Target, a truncated IS3-Spn1 transposase from Streptococcus: MEQCYIDVTEFAIPASTQKLYLSPVLDGFNSEIIAYNLSTSPNLEQVQTMLEQAFTEKHYENTILHSDQGWQYRHDSYHRFLESKGIQASMSRKGNSPDNGMMESFFGILKSEMFYGYEKSFQSLKQLEQAIVDYIDYYNNKRIKVKLKGLSPVQYRTKSFG

Starting design, a 93-residue minibinder: NENLKKYKEFYKEFDKGVKAGMKKASKDNKKAQKLLKMARKVLKKIKKAAVKAEKAEKEDEKKFMKLLHKIQTLAGRAFHWKMLAKHAVDEAQ

This is the structural model for those sequences.
Amino acid sequence: MEQCYIDVTEFAIPASTQKLYLSPVLDGFNSEIIAYNLSTSPNLEQVQTMLEQAFTEKHYENTILHSDQGWQYRHDSYHRFLESKGIQASMSRKGNSPDNGMMESFFGILKSEMFYGYEKSFQSLKQLEQAIVDYIDYYNNKRIKVKLKGLSPVQYRTKSFG
Amino acid sequence: NENLKKYKEFYKEFDKGVKAGMKKASKDNKKAQKLLKMARKVLKKIKKAAVKAEKAEKEDEKKFMKLLHKIQTLAGRAFHWKMLAKHAVDEAQ
């Protein structure tokens, strides 16, 4: 049984009255971010597009996509997509850390390494967006993890299957 | 320890990239030079933590793992400073 996680986090910077939202899909196998969306106005079309980027095969037998109880994940379009792929939806109870642990860890790592203490350095949401894009590339391809025996998520996946 | 070896390789290559960036950036580009100096400061912290991790590796497993986590976080912050510097160079062109 393969577990993946979907969630959303927000970023606020002094230079903008709008917030930036990051919604990633995280693969529980190696903590890899397999798709993500950045937007100032999250909507269902962006969730759909991100899911299509994350789950490109025709069928995903024995896959669970775990989420919180966000309005996006209660919507019919979300569940229709998962059903079309054979993916099981799972929803955590509010405030249950073990259910969200890997995604909370990812958000914490990202924010501690490139966001907290740097908010004033971003002169626009575009600069923040570019920094997040750069960081996710680093996280997937270069950031080694002790849990992955000194490999990055992509390196670990490549060594495991390739 | 394989993790520590990989972090040593990371900061060695990272330091080469920062030095090359400082040579490539105009000396008059004060923003990029400052950001690259911040990356160098973090790299120095990584080097100190790696020395401490080497000493702790066989004597204090709890301290060793704590130092590896610190190195991991510092590496991400050094990367962030370097990328900010790269964008400052790109904007000047």
């Amino acid at each position: 049984m393969e577990q993946c996680y979907i969630d959303v986090t927000e970023f606020a910077i002094p230079a903008s009255t709008q917030k930036l939202y990051l919604s990633p899909v995280l693969d529980g196998f190696n903590s890899e971010i397999i798709a993500y969306n950045l937007s100032t106005s999250p909507n269902l079309e962006q969730v759909q597009t991100m899911l299509e980027q994350a789950f490109t095969e025709k069928h995903y037998e024995n896959t669970i996509l775990h989420s919180d109880q966000g309005w996006q994940y209660r919507h019919d379009s979300y569940h229709r997509f998962l059903e079309s792929k054979g993916i099981q939806a799972s929803m955590s109870r509010k405030g249950n850390s073990p259910d969200n642990g890997m995604m909370e860890s990812f958000f914490g790592i990202l924010k501690s390494e490139m966001f907290y203490g740097y908010e004033k350095s971003f002169q626009s949401l575009k600069q923040l967006e570019q920094a997040i894009v750069d960081y996710i590339d680093y996280y997937n391809n270069k950031r080694i993890k002790v849990k992955l025996k000194g490999l990055s998520p992509v390196q670990y996946r490549t060594k495991s299957f390739g | 320890n394989e993790n520590l070896k990989k972090y040593k390789e990371f900061y060695k290559e990272f330091d080469k990239g920062v030095k090359a960036g400082m040579k490539k950036a105009s000396k008059d580009n004060k923003k990029a030079q400052k950001l690259l100096k911040m990356a160098r400061k973090v790299l120095k912290k990584i080097k100190k933590a790696a020395v401490k991790a080497e000493k702790a590796e066989k004597e204090d497993e709890k301290k060793f793992m704590k130092l590896l986590h610190k190195i991991q976080t510092l590496a991400g912050r050094a990367f962030h400073w370097k990328m900010l510097a790269k964008h400052a160079v790109d904007e000047a062109q």

The site combines helices and loops. The binder's third helix lies across target residues Met114, Tyr118, Phe122, Asp134 and Tyr138, while its first helix meets the loop carrying Ile144, Val146 and Gly150. Every residue numbered above 100 here is the target's, and the rest are the binder's. All structures and changes in binding are computed predictions, not measurements.

Each mutant is built on the best design so far and compared with it.

What happens when binder Tyr7 goes to Arg?

Prediction: The modelled interaction gets weaker. In the first helix, Tyr7 rests against target Ile144 and hydrogen-bonds to its backbone. Arginine instead bonds to the backbone of Lys149 and touches Gly150, and the binder shifts. The ring probably helps hold this helix in register with the loop.

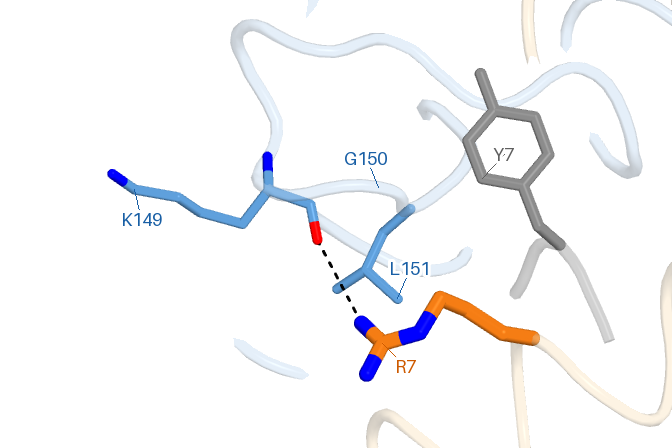
Tyr7 to Arg near target Lys149, Gly150 and Leu151, with the old binder overlaid on the new pose, the old side chain gray, the new one orange and target residues blue. In every panel, a dashed line is a polar contact in that particular model; the text follows the consensus of the predictions, so the two can differ.

How do Met65 to Tyr and Ala75 to Val fare together?

Prediction: This third-helix pair is predicted to be deleterious. Tyrosine touches target Val146 as methionine does, and valine presses on Tyr138, which alanine only grazes. These contacts do not explain the decline.

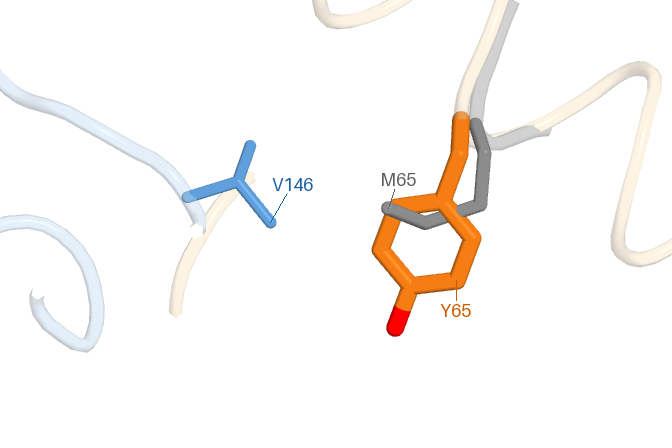
Met65 to Tyr beside target Val146.

What about Lys6 to Leu with His80 to Phe?

Prediction: Predicted affinity falls sharply, and no reliable bound arrangement emerges. Beforehand, Lys6 touches target Gly150, while His80 nestles among Met114, Tyr118 and Phe122 and hydrogen-bonds to the Met114 backbone. Phenylalanine may be too bulky or nonpolar there, but either replacement could be responsible.

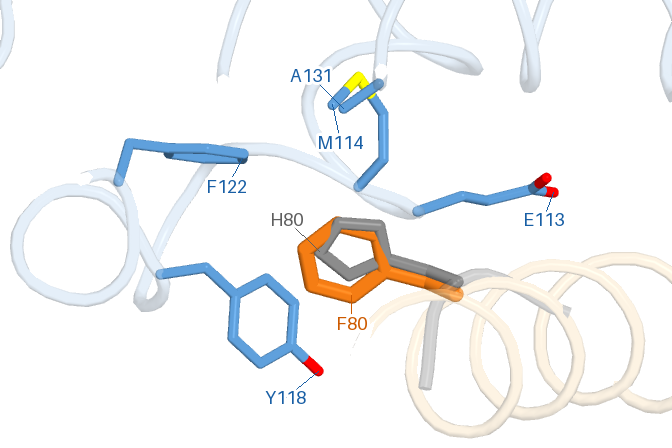
His80 to Phe among target Met114, Tyr118 and Phe122.

What does Phe79 to Lys do?

Prediction: The mutant is predicted to bind far more weakly. Phe79, in the third helix, lies against target Asp134 and Tyr138; with lysine, the binder cannot be placed with confidence. A positive charge near aspartate looks attractive, but a flexible chain apparently cannot stand in for the broad ring.

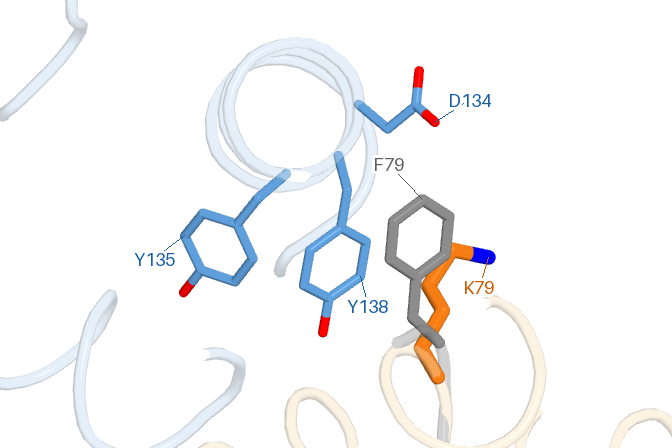
Phe79 to Lys beside target Asp134, Tyr135 and Tyr138.

How does the design respond to Lys31 to Tyr plus Gln72 to Asn?

Prediction: Predicted affinity rises, and both replacements carry forward. In the second helix, Lys31 has no lasting target contact, whereas tyrosine brushes Ser121 and Gln127. In the third, Asn72 keeps glutamine's contact with Arg143 and its hydrogen bond to the Ile144 backbone. The ring may add useful surface, or the shorter amide may be easier to hold still.

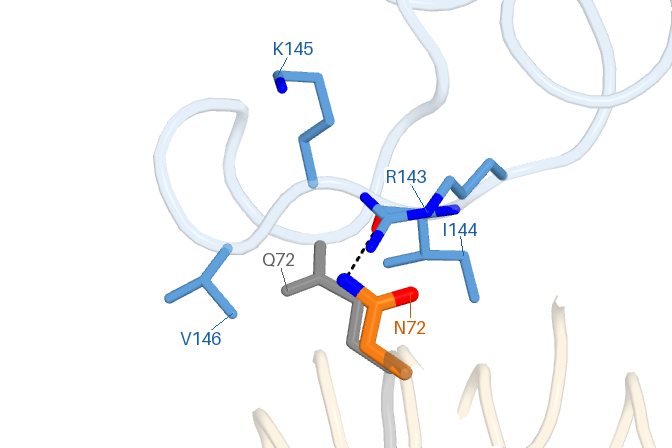
Gln72 to Asn along target Arg143, Ile144, Lys145 and Val146.

What follows from Asn3 to Gly with Phe79 to Leu?

Prediction: The modelled interaction gets much weaker. Gly3 bonds to target Gly150 through its backbone but lacks asparagine's contact with Val146. Leu79 touches Tyr138 but no longer Asp134. The binder shifts, losing hydrogen bonds from Gly76 to Tyr138 and from Arg77 to Ser112. This fits a need for a ring at 79, though glycine could also loosen the first helix.

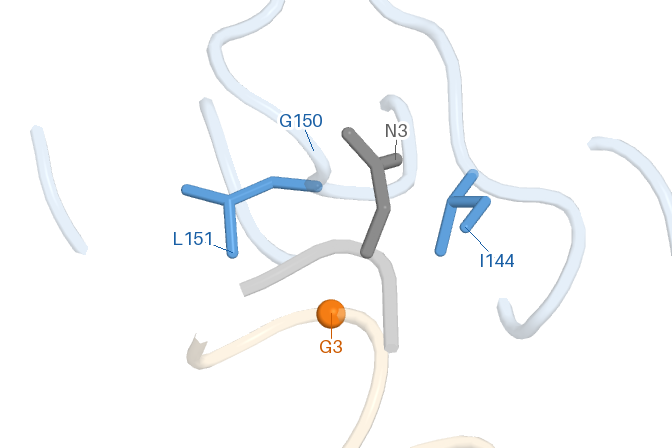
Asn3 to Gly near target Ile144, Gly150 and Leu151, with the old binder overlaid on the new pose.

And Lys6 to Arg with Phe79 to Tyr?

Prediction: The pair is predicted to be neutral and is not kept. Arginine retains lysine's current contacts with target Ile144 and Gly150, adds Leu151 and bonds to the Gly150 backbone, but approaches the like charge of Lys159. Tyr79 keeps Tyr138 and loses Asp134. Gains and losses may cancel, and another aromatic seems acceptable at 79.

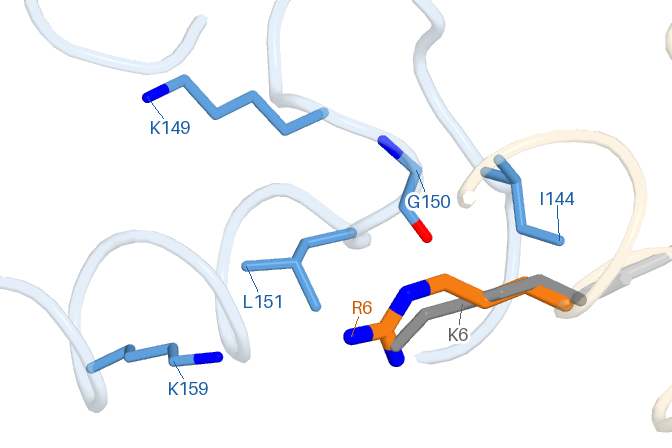
Lys6 to Arg near target Ile144, Gly150, Leu151 and Lys159.

What is the effect of Trp81 to Leu?

Prediction: This mutant is predicted to bind more tightly and becomes the best design so far. Either side chain reaches from the third helix to target Tyr118. With leucine, binder Met38 also meets that tyrosine, although Lys6 loses Gly150. The smaller residue plausibly lets its neighbours close around Tyr118.

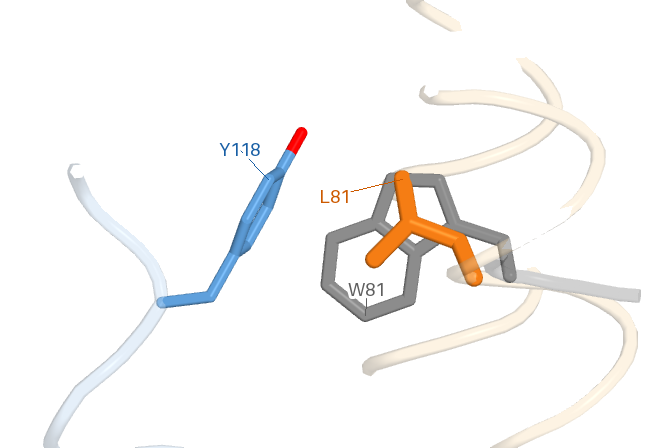
Trp81 to Leu beside target Tyr118.

How does His80 to Val fare?

Prediction: Predicted affinity falls. Valine keeps contact with target Met114 and reaches Tyr135, but gives up Tyr118, Phe122 and the backbone hydrogen bond. A branched, nonpolar side chain may be poorly suited to a spot beside polar backbone atoms.

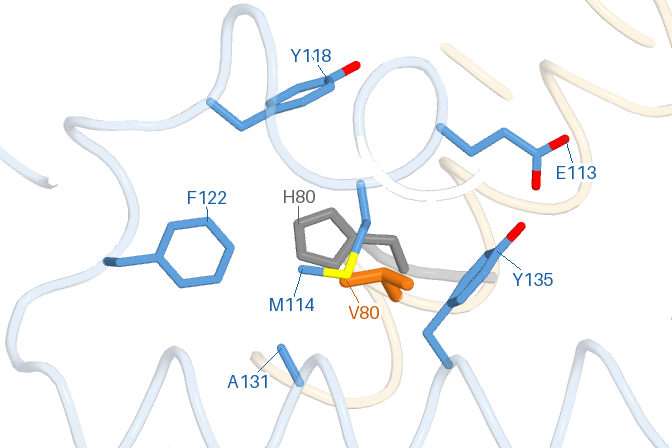
His80 to Val among target Met114, Tyr118, Phe122 and Tyr135.

What about Gly76 to Ala together with Leu84 to Val?

Prediction: These third-helix replacements are predicted to be strongly deleterious. Alanine keeps glycine's backbone hydrogen bond to target Tyr138 and adds packing against Glu113 and Tyr138, while valine loses leucine's contact with Phe122. Binder Tyr31, by now engaged with Ser121, Gln123 and Gln127, loses those interactions. The added methyl may crowd a close approach, valine may be too short, or both.

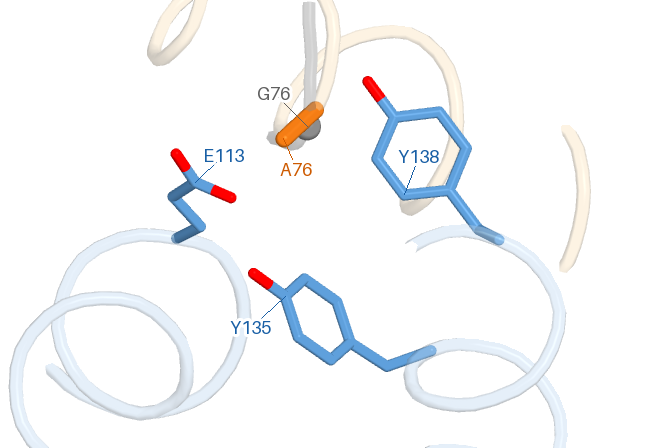
Gly76 to Ala near target Glu113, Tyr135 and Tyr138.

What do Phe10 to Leu and Leu84 to Met do together?

Prediction: The modelled interaction gets much stronger, and both carry forward. Phe10, in the first helix, has no consistent target contact at this stage, whereas leucine settles against Ile144. Met84 preserves the contact with Phe122. Binder Asn3 gains a hydrogen bond to the Val146 backbone and contact with Lys149, and Lys6 regains Gly150. The first helix appears better seated on the loop, though neither replacement can be credited alone.

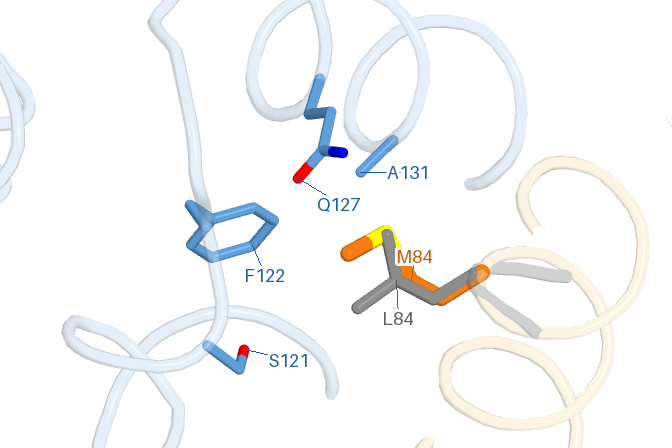
Leu84 to Met near target Ser121, Phe122, Gln127 and Ala131.

How does the design respond to Glu2 to Asp?

Prediction: Predicted affinity holds about level, so Glu2 stays. The shorter acid, at the tip of the first helix, loses target Lys149, and Asn3 lets go of Val146 and Lys149. A new hydrogen bond from Lys6 to the Gly150 backbone may compensate.

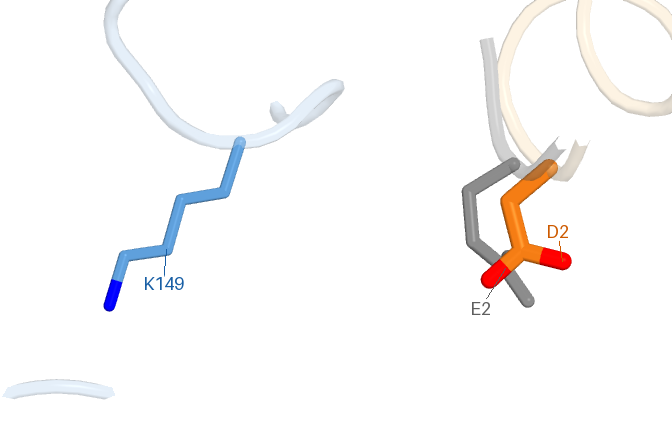
Glu2 to Asp near target Lys149.

What happens with Asn3 to Gln?

Prediction: The replacement is predicted to be neutral and is left behind. Asparagine hydrogen-bonds to the target backbone at Val146 and Gly150, while the longer glutamine only skims Ile144 and Val146. Binder Leu68 and His69 also lose Val146. Lys6 again bonds to Gly150, suggesting that this edge has alternative ways to hold on.

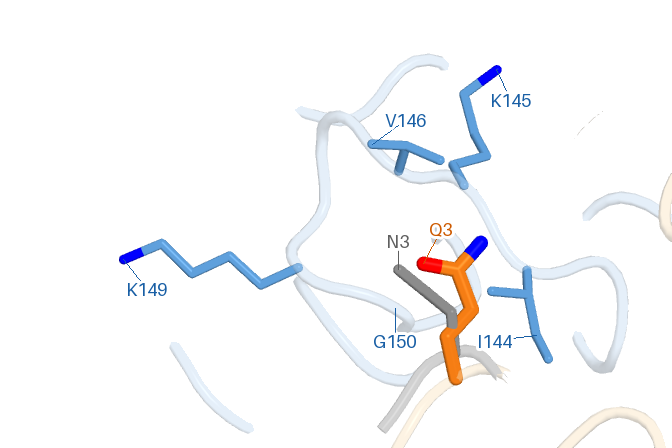
Asn3 to Gln near target Ile144, Val146, Lys149 and Gly150.

What comes of Glu13 to Tyr with His87 to Gln?

Prediction: The mutant is predicted to bind much more weakly. In the first helix, Tyr13 trades a salt bridge with target Lys142 for packing against Tyr138 and Lys142. In the third, Gln87 touches Gln127, giving up histidine's contact with Gln130 and hydrogen bond to Asp134. The binder shifts, and its Glu9 pairs with Lys142 instead. Either original polar link may help set the binder's position.

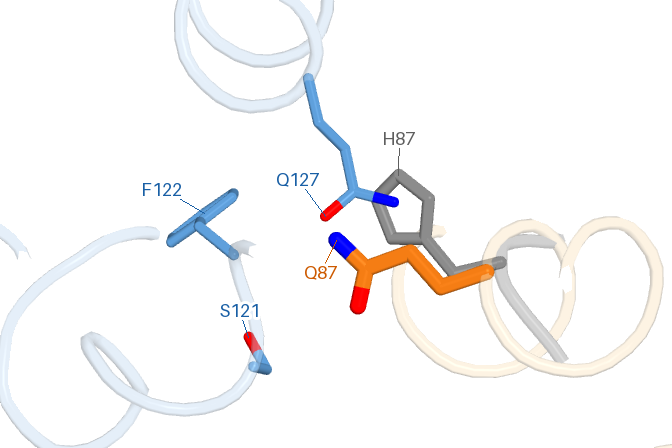
His87 to Gln near target Ser121, Phe122 and Gln127, with the old binder overlaid on the new pose.

What does His80 to Asn do?

Prediction: The modelled interaction is essentially unchanged, and His80 stays. Asparagine touches target Met114 but loses the backbone hydrogen bond, Tyr118 and Phe122. Valine loses these too, so their loss alone cannot explain its decline. Polarity may matter more, or new contacts from Lys6 to Gly150 and Met84 to Ser121 may compensate here.

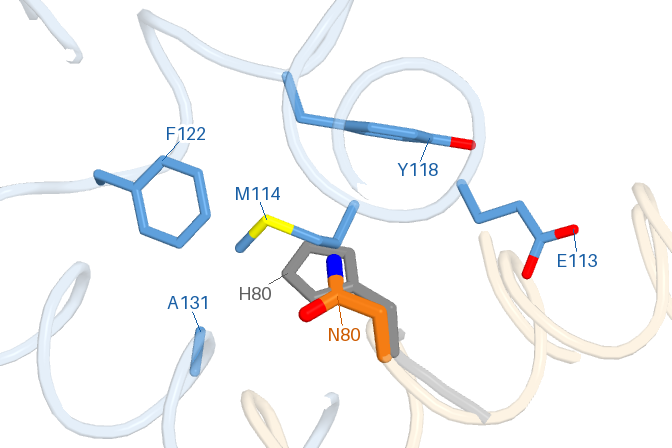
His80 to Asn among target Met114, Tyr118 and Phe122.

The best design overall combines Phe10 to Leu, Lys31 to Tyr, Gln72 to Asn, Trp81 to Leu and Leu84 to Met. Its interface is confidently modelled, and it is predicted to bind far more tightly than the start.

Final design: NENLKKYKELYKEFDKGVKAGMKKASKDNKYAQKLLKMARKVLKKIKKAAVKAEKAEKEDEKKFMKLLHKINTLAGRAFHLKMMAKHAVDEAQ

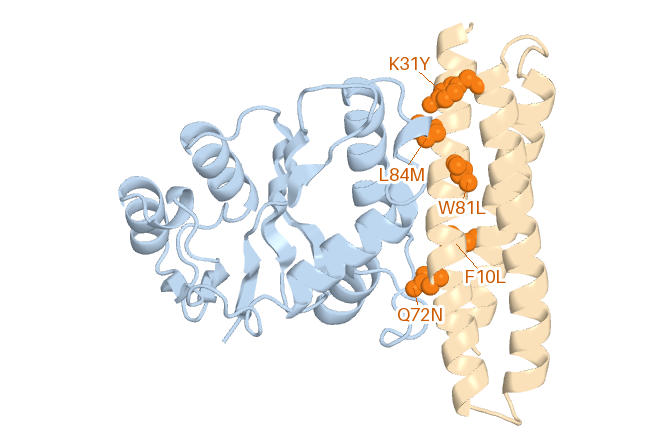
The final complex, with the target pale blue, the binder pale orange and side chains that differ from the start as orange spheres.

Along the binder's third helix, the predictions favor an aromatic ring at 79 against target Tyr138, a polar histidine or asparagine at 80 beside Met114, and leucine over tryptophan at 81 against Tyr118. In the first helix, they favor Tyr7 against Ile144, while positions 2 and 3 tolerate conservative changes.

Evidence from paired replacements is less certain. It supports Leu10 and Asn72 at target Ile144, Tyr31 near Ser121 and Gln127, tiny Gly76 beside Tyr138, and a long, flexible Met84 reaching Phe122. It also supports keeping the polar links from Glu13 to Lys142 and His87 to Asp134.

The clearest things to avoid are a positive side chain in place of the ring at 7 or 79, and valine at 80. Extra bulk at 65, 75 or 76 also deserves caution, since added contact does not necessarily raise predicted affinity.